# A nanobody against a hydrogenase expression/formation protein

A tryptophan marks one side of this site on a gammaproteobacterial hydrogenase expression/formation protein. Beside it lie a short loop and helices that mix nonpolar and acidic side chains. All structures and rankings here come from computation, not from measurements of binding.

Target sequence: MPSTLIRLMIEQQDYPVVDTTTLDDFLQAQPHSVLFFTGDPKKYPESDDVAVILPELAAHFAGRFRVAVVAREAEEALQQRFPFSSWPALVFLRGEHYLGAITRVQNWSDYLGEIERLLGAEALHLRGVGIPVIATGVVQG

Starting nanobody: QVQLVESGGGLVQAGGSLRLSCAASGSIAGAYRAGWYRQAPGKQRELVAAILRSGFLMYADSVKGRFTLSRDNAKNTVYLQMNSLKPEDTAVYYCNVLTETAYWGQGTQVTVSS

Backbone model:
Amino acid sequence: MPSTLIRLMIEQQDYPVVDTTTLDDFLQAQPHSVLFFTGDPKKYPESDDVAVILPELAAHFAGRFRVAVVAREAEEALQQRFPFSSWPALVFLRGEHYLGAITRVQNWSDYLGEIERLLGAEALHLRGVGIPVIATGVVQG
Amino acid sequence: QVQLVESGGGLVQAGGSLRLSCAASGSIAGAYRAGWYRQAPGKQRELVAAILRSGFLMYADSVKGRFTLSRDNAKNTVYLQMNSLKPEDTAVYYCNVLTETAYWGQGTQVTVSS
Repeated sequence: MPSTLIRLMIEQQDYPVVDTTTLDDFLQAQPHSVLFFTGDPKKYPESDDVAVILPELAAHFAGRFRVAVVAREAEEALQQRFPFSSWPALVFLRGEHYLGAITRVQNWSDYLGEIERLLGAEALHLRGVGIPVIATGVVQG
Repeated sequence: QVQLVESGGGLVQAGGSLRLSCAASGSIAGAYRAGWYRQAPGKQRELVAAILRSGFLMYADSVKGRFTLSRDNAKNTVYLQMNSLKPEDTAVYYCNVLTETAYWGQGTQVTVSS
């Protein structure tokens, strides 16, 4: 069960809750997505802190990404697909390609800097050590 | 319903200090976030400092090390101590408290002259 605060966030922001069957449709609906992996808020009390911060981040970036919350029962399976080591986590994607994660609660300016970096990252499967590039007019091996 | 009243703003010379206070009409002990935003003319409102229910403190880079946020739950008051003020800190400062609803004060002007 989500905490009271996480439930309120979902309702007030109208954030979708995704699972393994609904995730791909969500990812295809916009170029950048953020998945909120809350974990168990009793075990990871920082999950409530992130739930306070996330709507402010979304507003600051003015629609440069759409947010979904990961259904608790889907967290383990989706963590294997988008790995991260600490809870809670914000997982950043371009389409279905994993850009990276921000874990635990962070300082405001650290969030802003890291999100700008992640949103500017190239797709990892198109270059060298898993960062290939597929772009109209630019082709690299 | 919580009302927030800011005080402590004013005109100060660069290098000076001010202490802003935000008095709440009701308990803020369980607030998920309490803090300060500011808005300079022609700019968007920006976060200055906030304290989360966990006690985690957030500061904008531009004020880190100069501003200190504190909370007195017994007085239902949030404070912002502003030291080493710069002309760039000139703005209307707004208190913000988040419970199930976000509450905003009316703002207090801070003007830093060179």

Residues are numbered sequentially along each chain, without an antibody numbering scheme. The tryptophan is the target's W108. Every change is made in the nanobody, and each candidate is built on and compared with the baseline, the best design so far. Its changes carry forward only if it ranks better.

## The CDR loops across the site

Candidate 1. The binder's R33 lies against target V52 and forms a salt bridge with target E56, its E100 rests on target L8, and its A102 has no steady partner. What do R33L, E100I and A102R do together?

Result: The candidate ranks worse, and the model cannot place it reliably. Losing the salt bridge without a replacement may contribute, but no change is tested alone here.

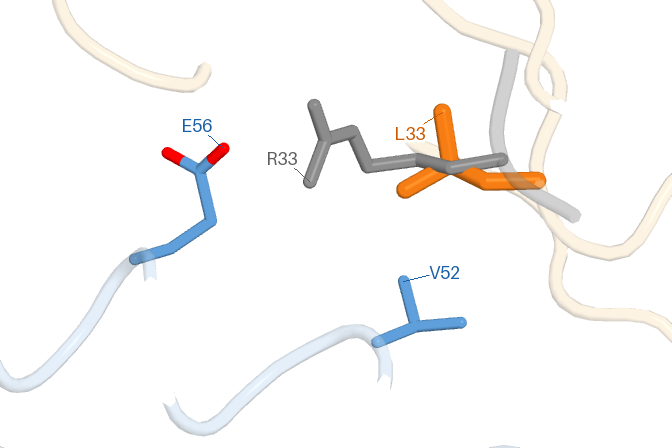
R33L near target V52 and E56, with the old side chain gray, the new one orange and target residues blue. In every panel, a dashed line is a polar contact in that particular model; a bond that most other predictions lack is treated as absent in the text.

Candidate 2. The binder's Y32 contacts target L5, while its F56 lies along the target loop at V105, Q106 and N107. How do Y32I and F56M fare?

Result: Predicted affinity falls sharply, and no dependable pose emerges. Both changes keep nonpolar character but remove a ring, suggesting that shape matters in at least one place.

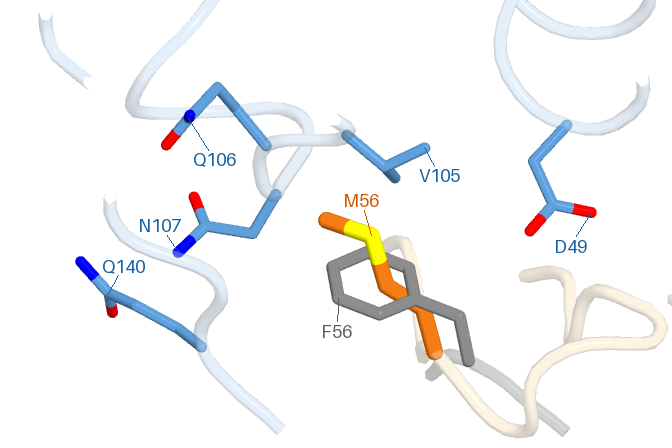
F56M beside target D49, V105, Q106 and N107.

Candidate 3. Y32W and F56Q alter those same contacts, and S54E replaces a serine hydrogen-bonded to target D49. What follows?

Result: This is a large predicted loss, with the binder's placement uncertain. Glutamate could repel D49, and glutamine lacks phenylalanine's flat nonpolar face, but their effects cannot be separated from that of Y32W.

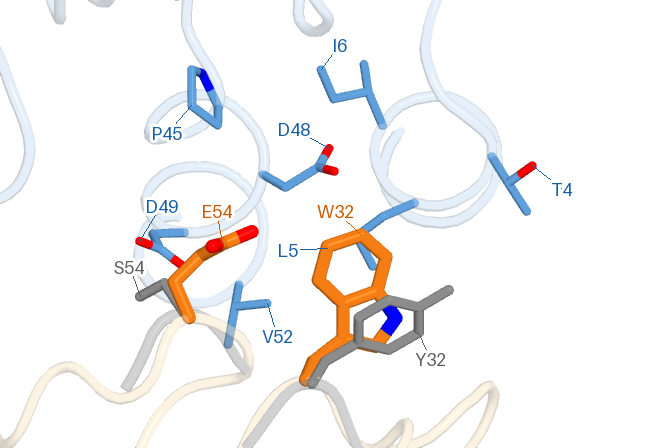
Y32W and S54E, overlaid on the baseline pose, with target L5, D48, D49 and V52.

Candidate 4. Next to the binder's F56 and its loop contacts, L57 grazes target N107 and M58 nestles against target I53 and W108. What about F56Q, L57Y and M58Y?

Result: The candidate is much less likely to bind, by the model, which finds no clear arrangement. The missing ring at 56 or crowding at 58 could be responsible.

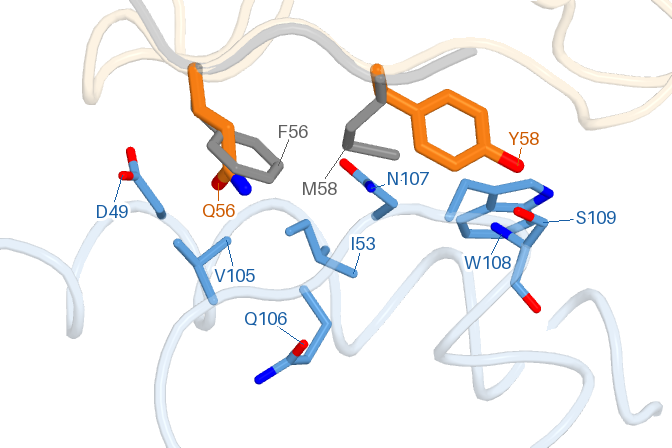
M58Y and F56Q, overlaid on the baseline pose, with target I53 and V105 through W108.

Candidate 5. What if M58V alone alters the contact with target I53 and W108?

Result: It ranks worse, without a trustworthy pose. Valine is nonpolar too, but short and branched, so it probably cannot fill the space as flexible methionine does.

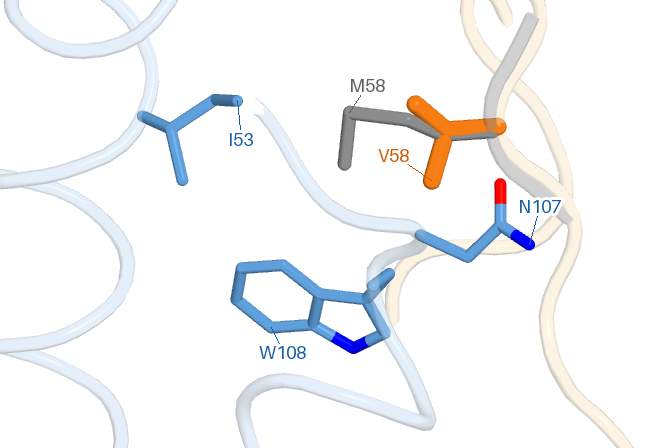
M58V, overlaid on the baseline pose, with target I53, N107 and W108.

## Around W108 and the helix bearing Q12

Candidate 6. The binder's Y59 only brushes target W108 and S109, and its T99 has no consistent contact. What do Y59P and T99I bring?

Result: Predicted affinity rises, and both changes enter the baseline. The binder settles differently: P59's backbone hydrogen-bonds to target W108, and I99 just reaches target L8. The binder's L52 adds target V52, and its F56 adds target I53 and W108, while its D61 and E100 lose their packing against target S109 and L8. The extra nonpolar contact may explain the gain, though neither change can claim it alone.

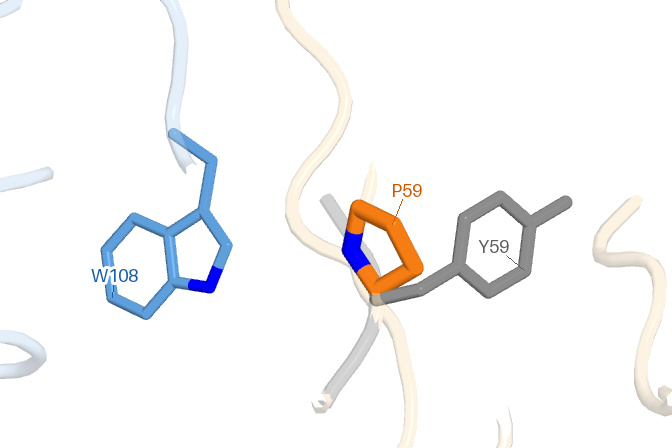
Y59P near target W108, with the earlier binder overlaid on the candidate's pose.

Candidate 7. The binder's A102 now lies just within reach of target Q12. How does A102R fare alone?

Result: It is predicted to bind far more weakly, and its position is unresolved. So slight an original contact does little to explain the loss.

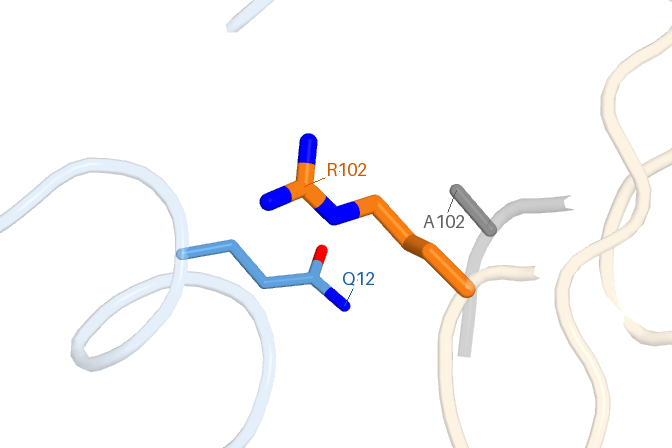
A102R beside target Q12.

Candidate 8. The binder's L98 makes light contact with target L5 and V52. What does L98H do?

Result: The candidate ranks far worse and has no reliable placement. Histidine may give up leucine's nonpolar contact without reaching a polar partner in return.

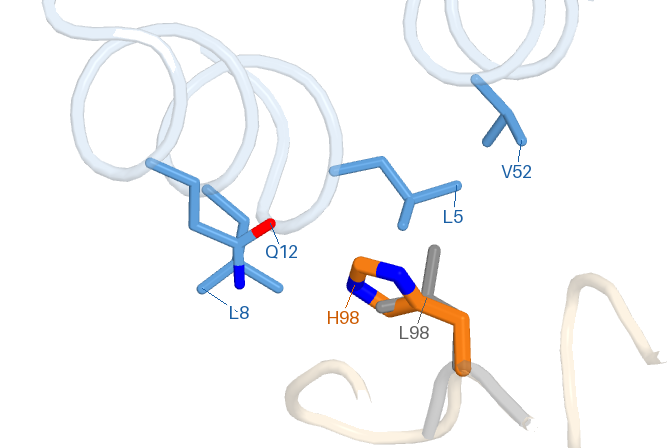
L98H, overlaid on the baseline pose, with target L5, L8, Q12 and V52.

## The helix from D49 to E56

Candidate 9. The binder's L52 sits against target D49, V52 and I53. What happens with L52Q?

Result: Predicted affinity drops steeply, and the model settles on no pose. Glutamine is similar in size, but burying its amide against valine and isoleucine is probably costly.

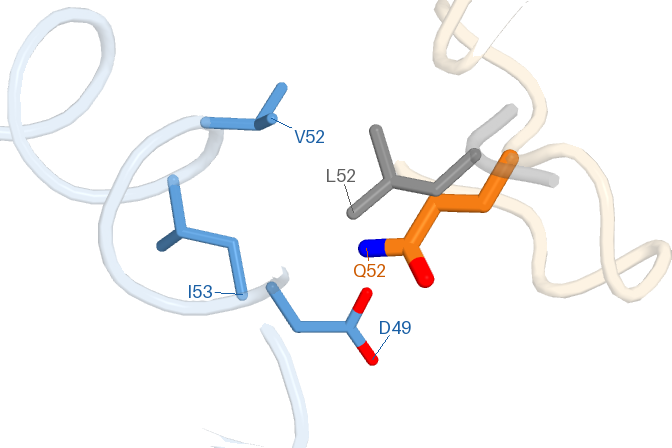
L52Q, overlaid on the baseline pose, with target D49, V52 and I53.

Candidate 10. The binder's S54 still hydrogen-bonds to target D49. How does S54D compare?

Result: This is another large predicted loss, with an uncertain complex. Serine's hydroxyl can donate a hydrogen bond to a carboxylate, whereas aspartate normally cannot and would likely repel it.

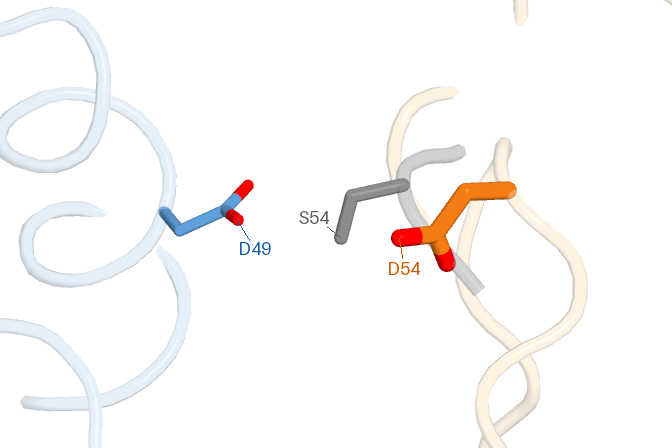
S54D, overlaid on the baseline pose, with target D49.

Candidate 11. S54W replaces the same hydrogen-bonding serine, and L57I alters a residue that skims target W108. What is their joint effect?

Result: The candidate is less likely to bind, by the model, and cannot be placed with confidence. Tryptophan may be too bulky beside D49, although L57I could also contribute.

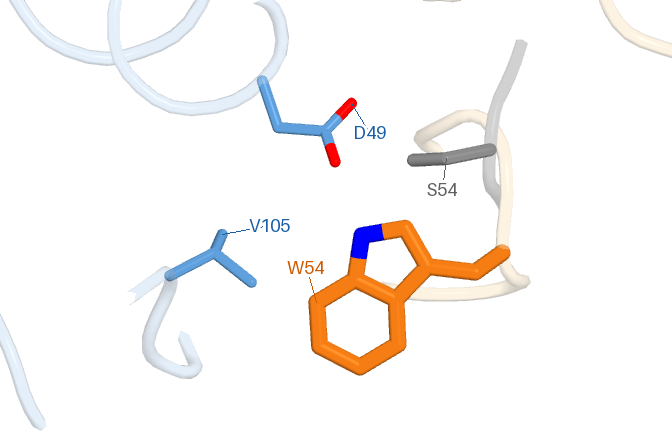
S54W near target D49 and V105.

Candidate 12. The binder's R33 contacts target V52 and pairs with target E56, while the backbone of its P59 bonds to target W108. What comes of R33L with P59Y?

Result: It ranks far worse, with no convincing pose. As in candidate 1, E56 is left without a positive partner, but restoring tyrosine may also undo the earlier repositioning.

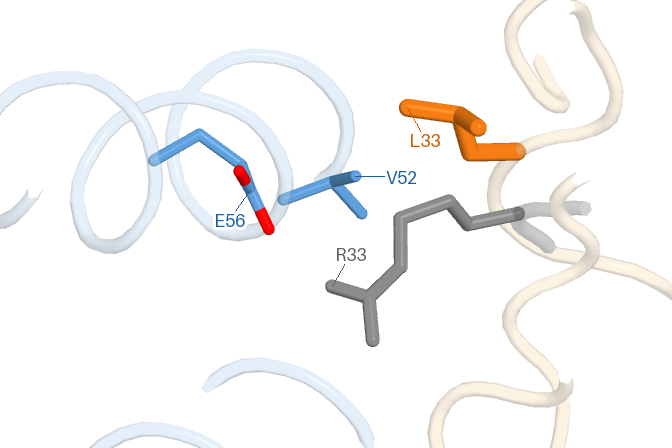
R33L beside target V52 and E56.

Candidate 13. The binder's M58 now meets target I53, E56 and W108, and its E100 grazes target L8. How do M58K and E100F perform?

Result: Predicted affinity falls a long way, and the binding geometry is unclear. Despite the nearby acid, lysine may bury its charge against I53 and W108. The share due to E100F is unknown.

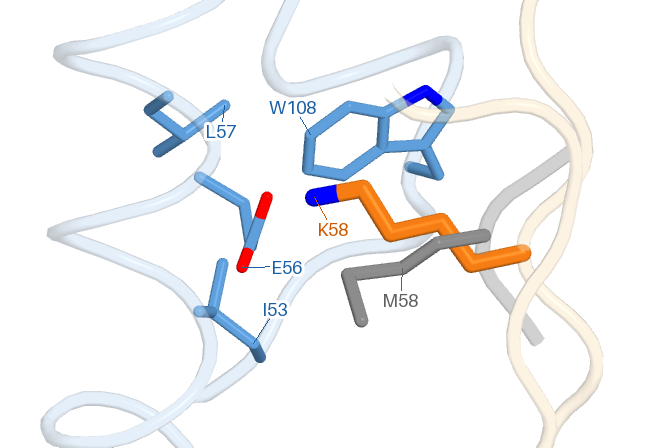
M58K, overlaid on the baseline pose, with target I53, E56, L57 and W108.

## CDR3 and the target's V105 loop

Candidate 14. The binder's P59 has its backbone bond to target W108, and its L98 lightly touches target L5 and V52. What do P59W and L98Y do?

Result: The pair gives a predicted gain and joins the baseline. The binder moves, and W59's backbone bonds to target N107. Y98 rests firmly on target L5 and V52 and hydrogen-bonds to target Q12.

The binder's Y32 also reaches target V52, and its R33 adds a bond to that residue's backbone and closer contact with target E56. Meanwhile, the binder's L52 lets go of target V52, and its F56 of target I53 and W108. Tyrosine plausibly helps by combining a nonpolar ring with a far-reaching hydroxyl, but its effect is not isolated.

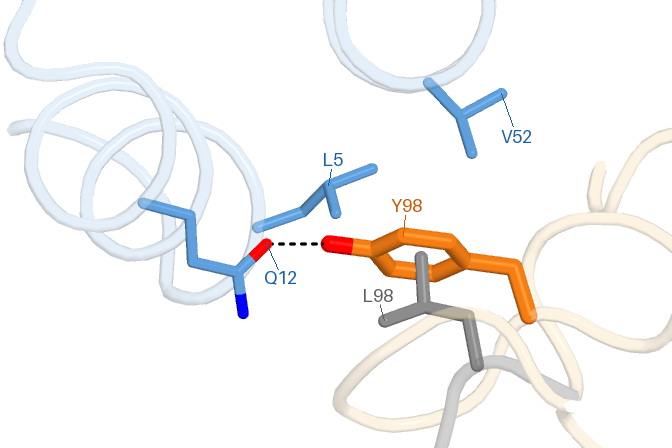
L98Y among target L5, Q12 and V52.

Candidate 15. The binder's F56 still lies along target V105, Q106 and N107. What does F56L do by itself?

Result: It is predicted to bind much more weakly, and no firm pose is found. Since leucine is also nonpolar, this points to the ring's size and flatness, consistent with the earlier methionine and glutamine candidates.

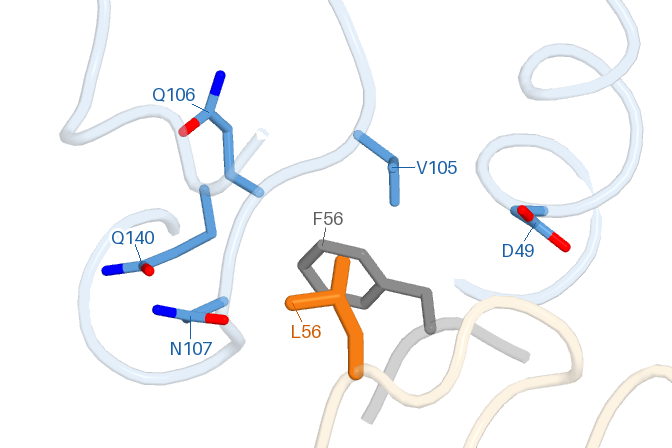
F56L beside target D49, V105, Q106 and N107.

Candidate 16. The binder's E100 now hydrogen-bonds through its backbone to target Q12. What is the effect of E100V?

Result: The candidate ranks better and becomes the baseline. V100 keeps the same backbone bond, so the contacts do not explain the gain.

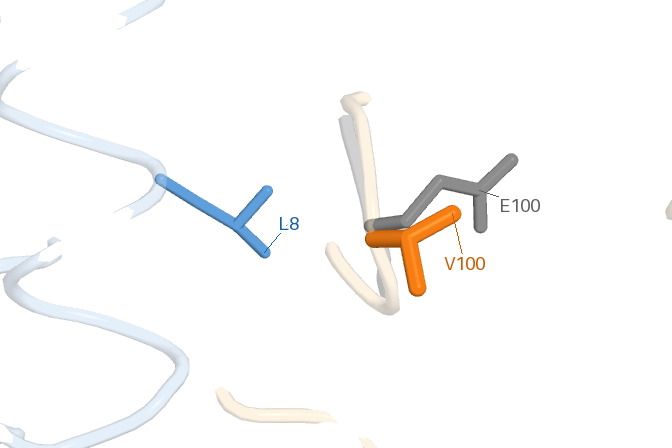
E100V near target L8.

Candidate 17. With the binder's F56 on target V105, Q106 and N107, and its A102 lacking a steady partner, how do F56L and A102R fare together?

Result: Predicted affinity falls. R102 forms a salt bridge with target E56, but L56 touches only target D49 and V105. The binder's Y32 loses target V52, its R33 loses the bond to that residue's backbone, and its M58 loses contact with target N107. The new charge pair apparently cannot offset these losses.

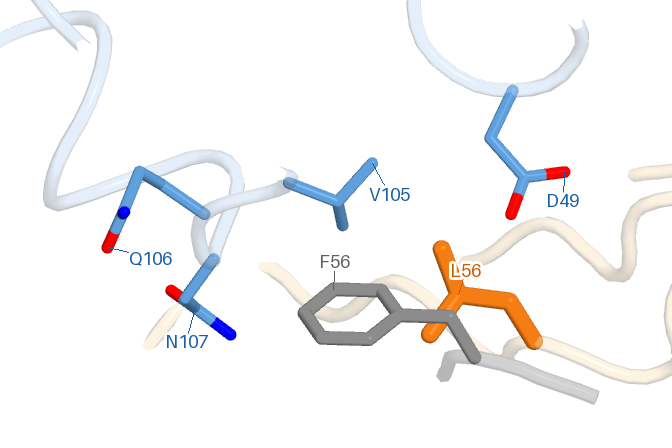
F56L with target D49, V105, Q106 and N107.

Candidate 18. The binder's R33 engages target V52 and E56, including the salt bridge. Its Y98 contacts target L5, V52 and Q12, and its V100 has the backbone bond to Q12. What follows from R33L, Y98K and V100E?

Result: The candidate is predicted to bind more tightly, and all three changes are kept. K98 takes over the salt bridge with target E56, L33 stays against target V52, and E100 retains the backbone bond.

The binder's Y32 gains target L8, its L52 regains target V52, and its Q44 bonds to the backbone of target A59. Its F56 and M58 lose target N107, and M58 also loses target Y111. Lysine may be what makes R33L acceptable here, since the earlier candidates carrying it had no positive residue at 98, but no single change proves this.

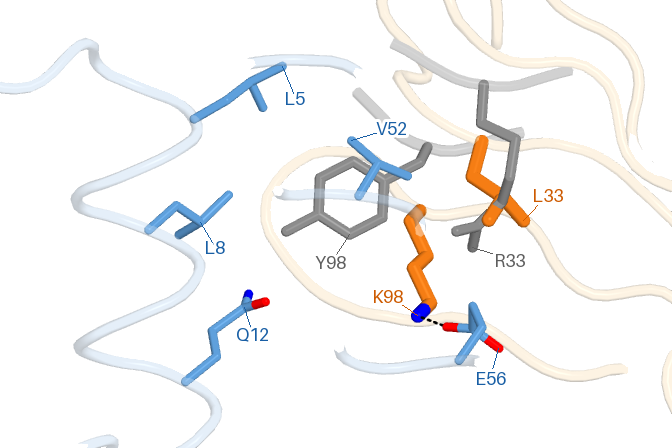
R33L and Y98K among target L5, L8, Q12, V52 and E56.

## What the target wants from a binder

Candidate 18 is the best design overall. It ranks far better than the start and has a confidently predicted interface. Its net changes are R33L, Y59W, L98K and T99I.

Final nanobody: QVQLVESGGGLVQAGGSLRLSCAASGSIAGAYLAGWYRQAPGKQRELVAAILRSGFLMWADSVKGRFTLSRDNAKNTVYLQMNSLKPEDTAVYYCNVKIETAYWGQGTQVTVSS

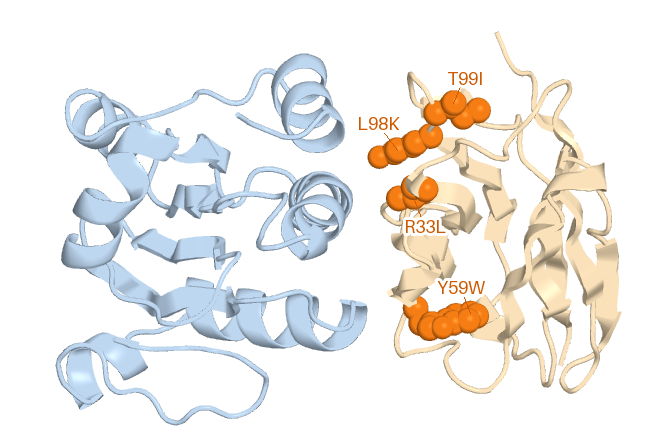
The whole final complex, with the target pale blue, the binder pale orange and side chains that differ from the start as orange spheres.

The predictions favor nonpolar cover for the target's V52, I53, V105 and W108. On the binder, that means leucine at 52, an aromatic ring at 56 and a long, flexible methionine at 58, supported by L33 and framework L47. The binder's Y32 covers the target's L5, L8 and V52 and hydrogen-bonds to its Q12.

They also favor matched partners for the target's acids. D49 takes a small hydrogen-bond donor, the binder's S54. E56 takes a positive charge, from the binder's R33 or K98, plus a hydrogen bond from its Y37. At the margins, binder Q44 bonds to the backbone of target A59 and H60, and binder D61 rests on target S109. Binder position 100 reaches target Q12 through its backbone, with either valine or glutamate.

In the binder, the predictions argue against glutamine at 52, an acid at 54, losing the ring at 56, valine at 58, histidine at 98 and arginine at 102. Less certainly, because the evidence comes from combined changes, they disfavor bulk at 54, lysine or tyrosine at 58, and leaving the target's E56 without a positive partner.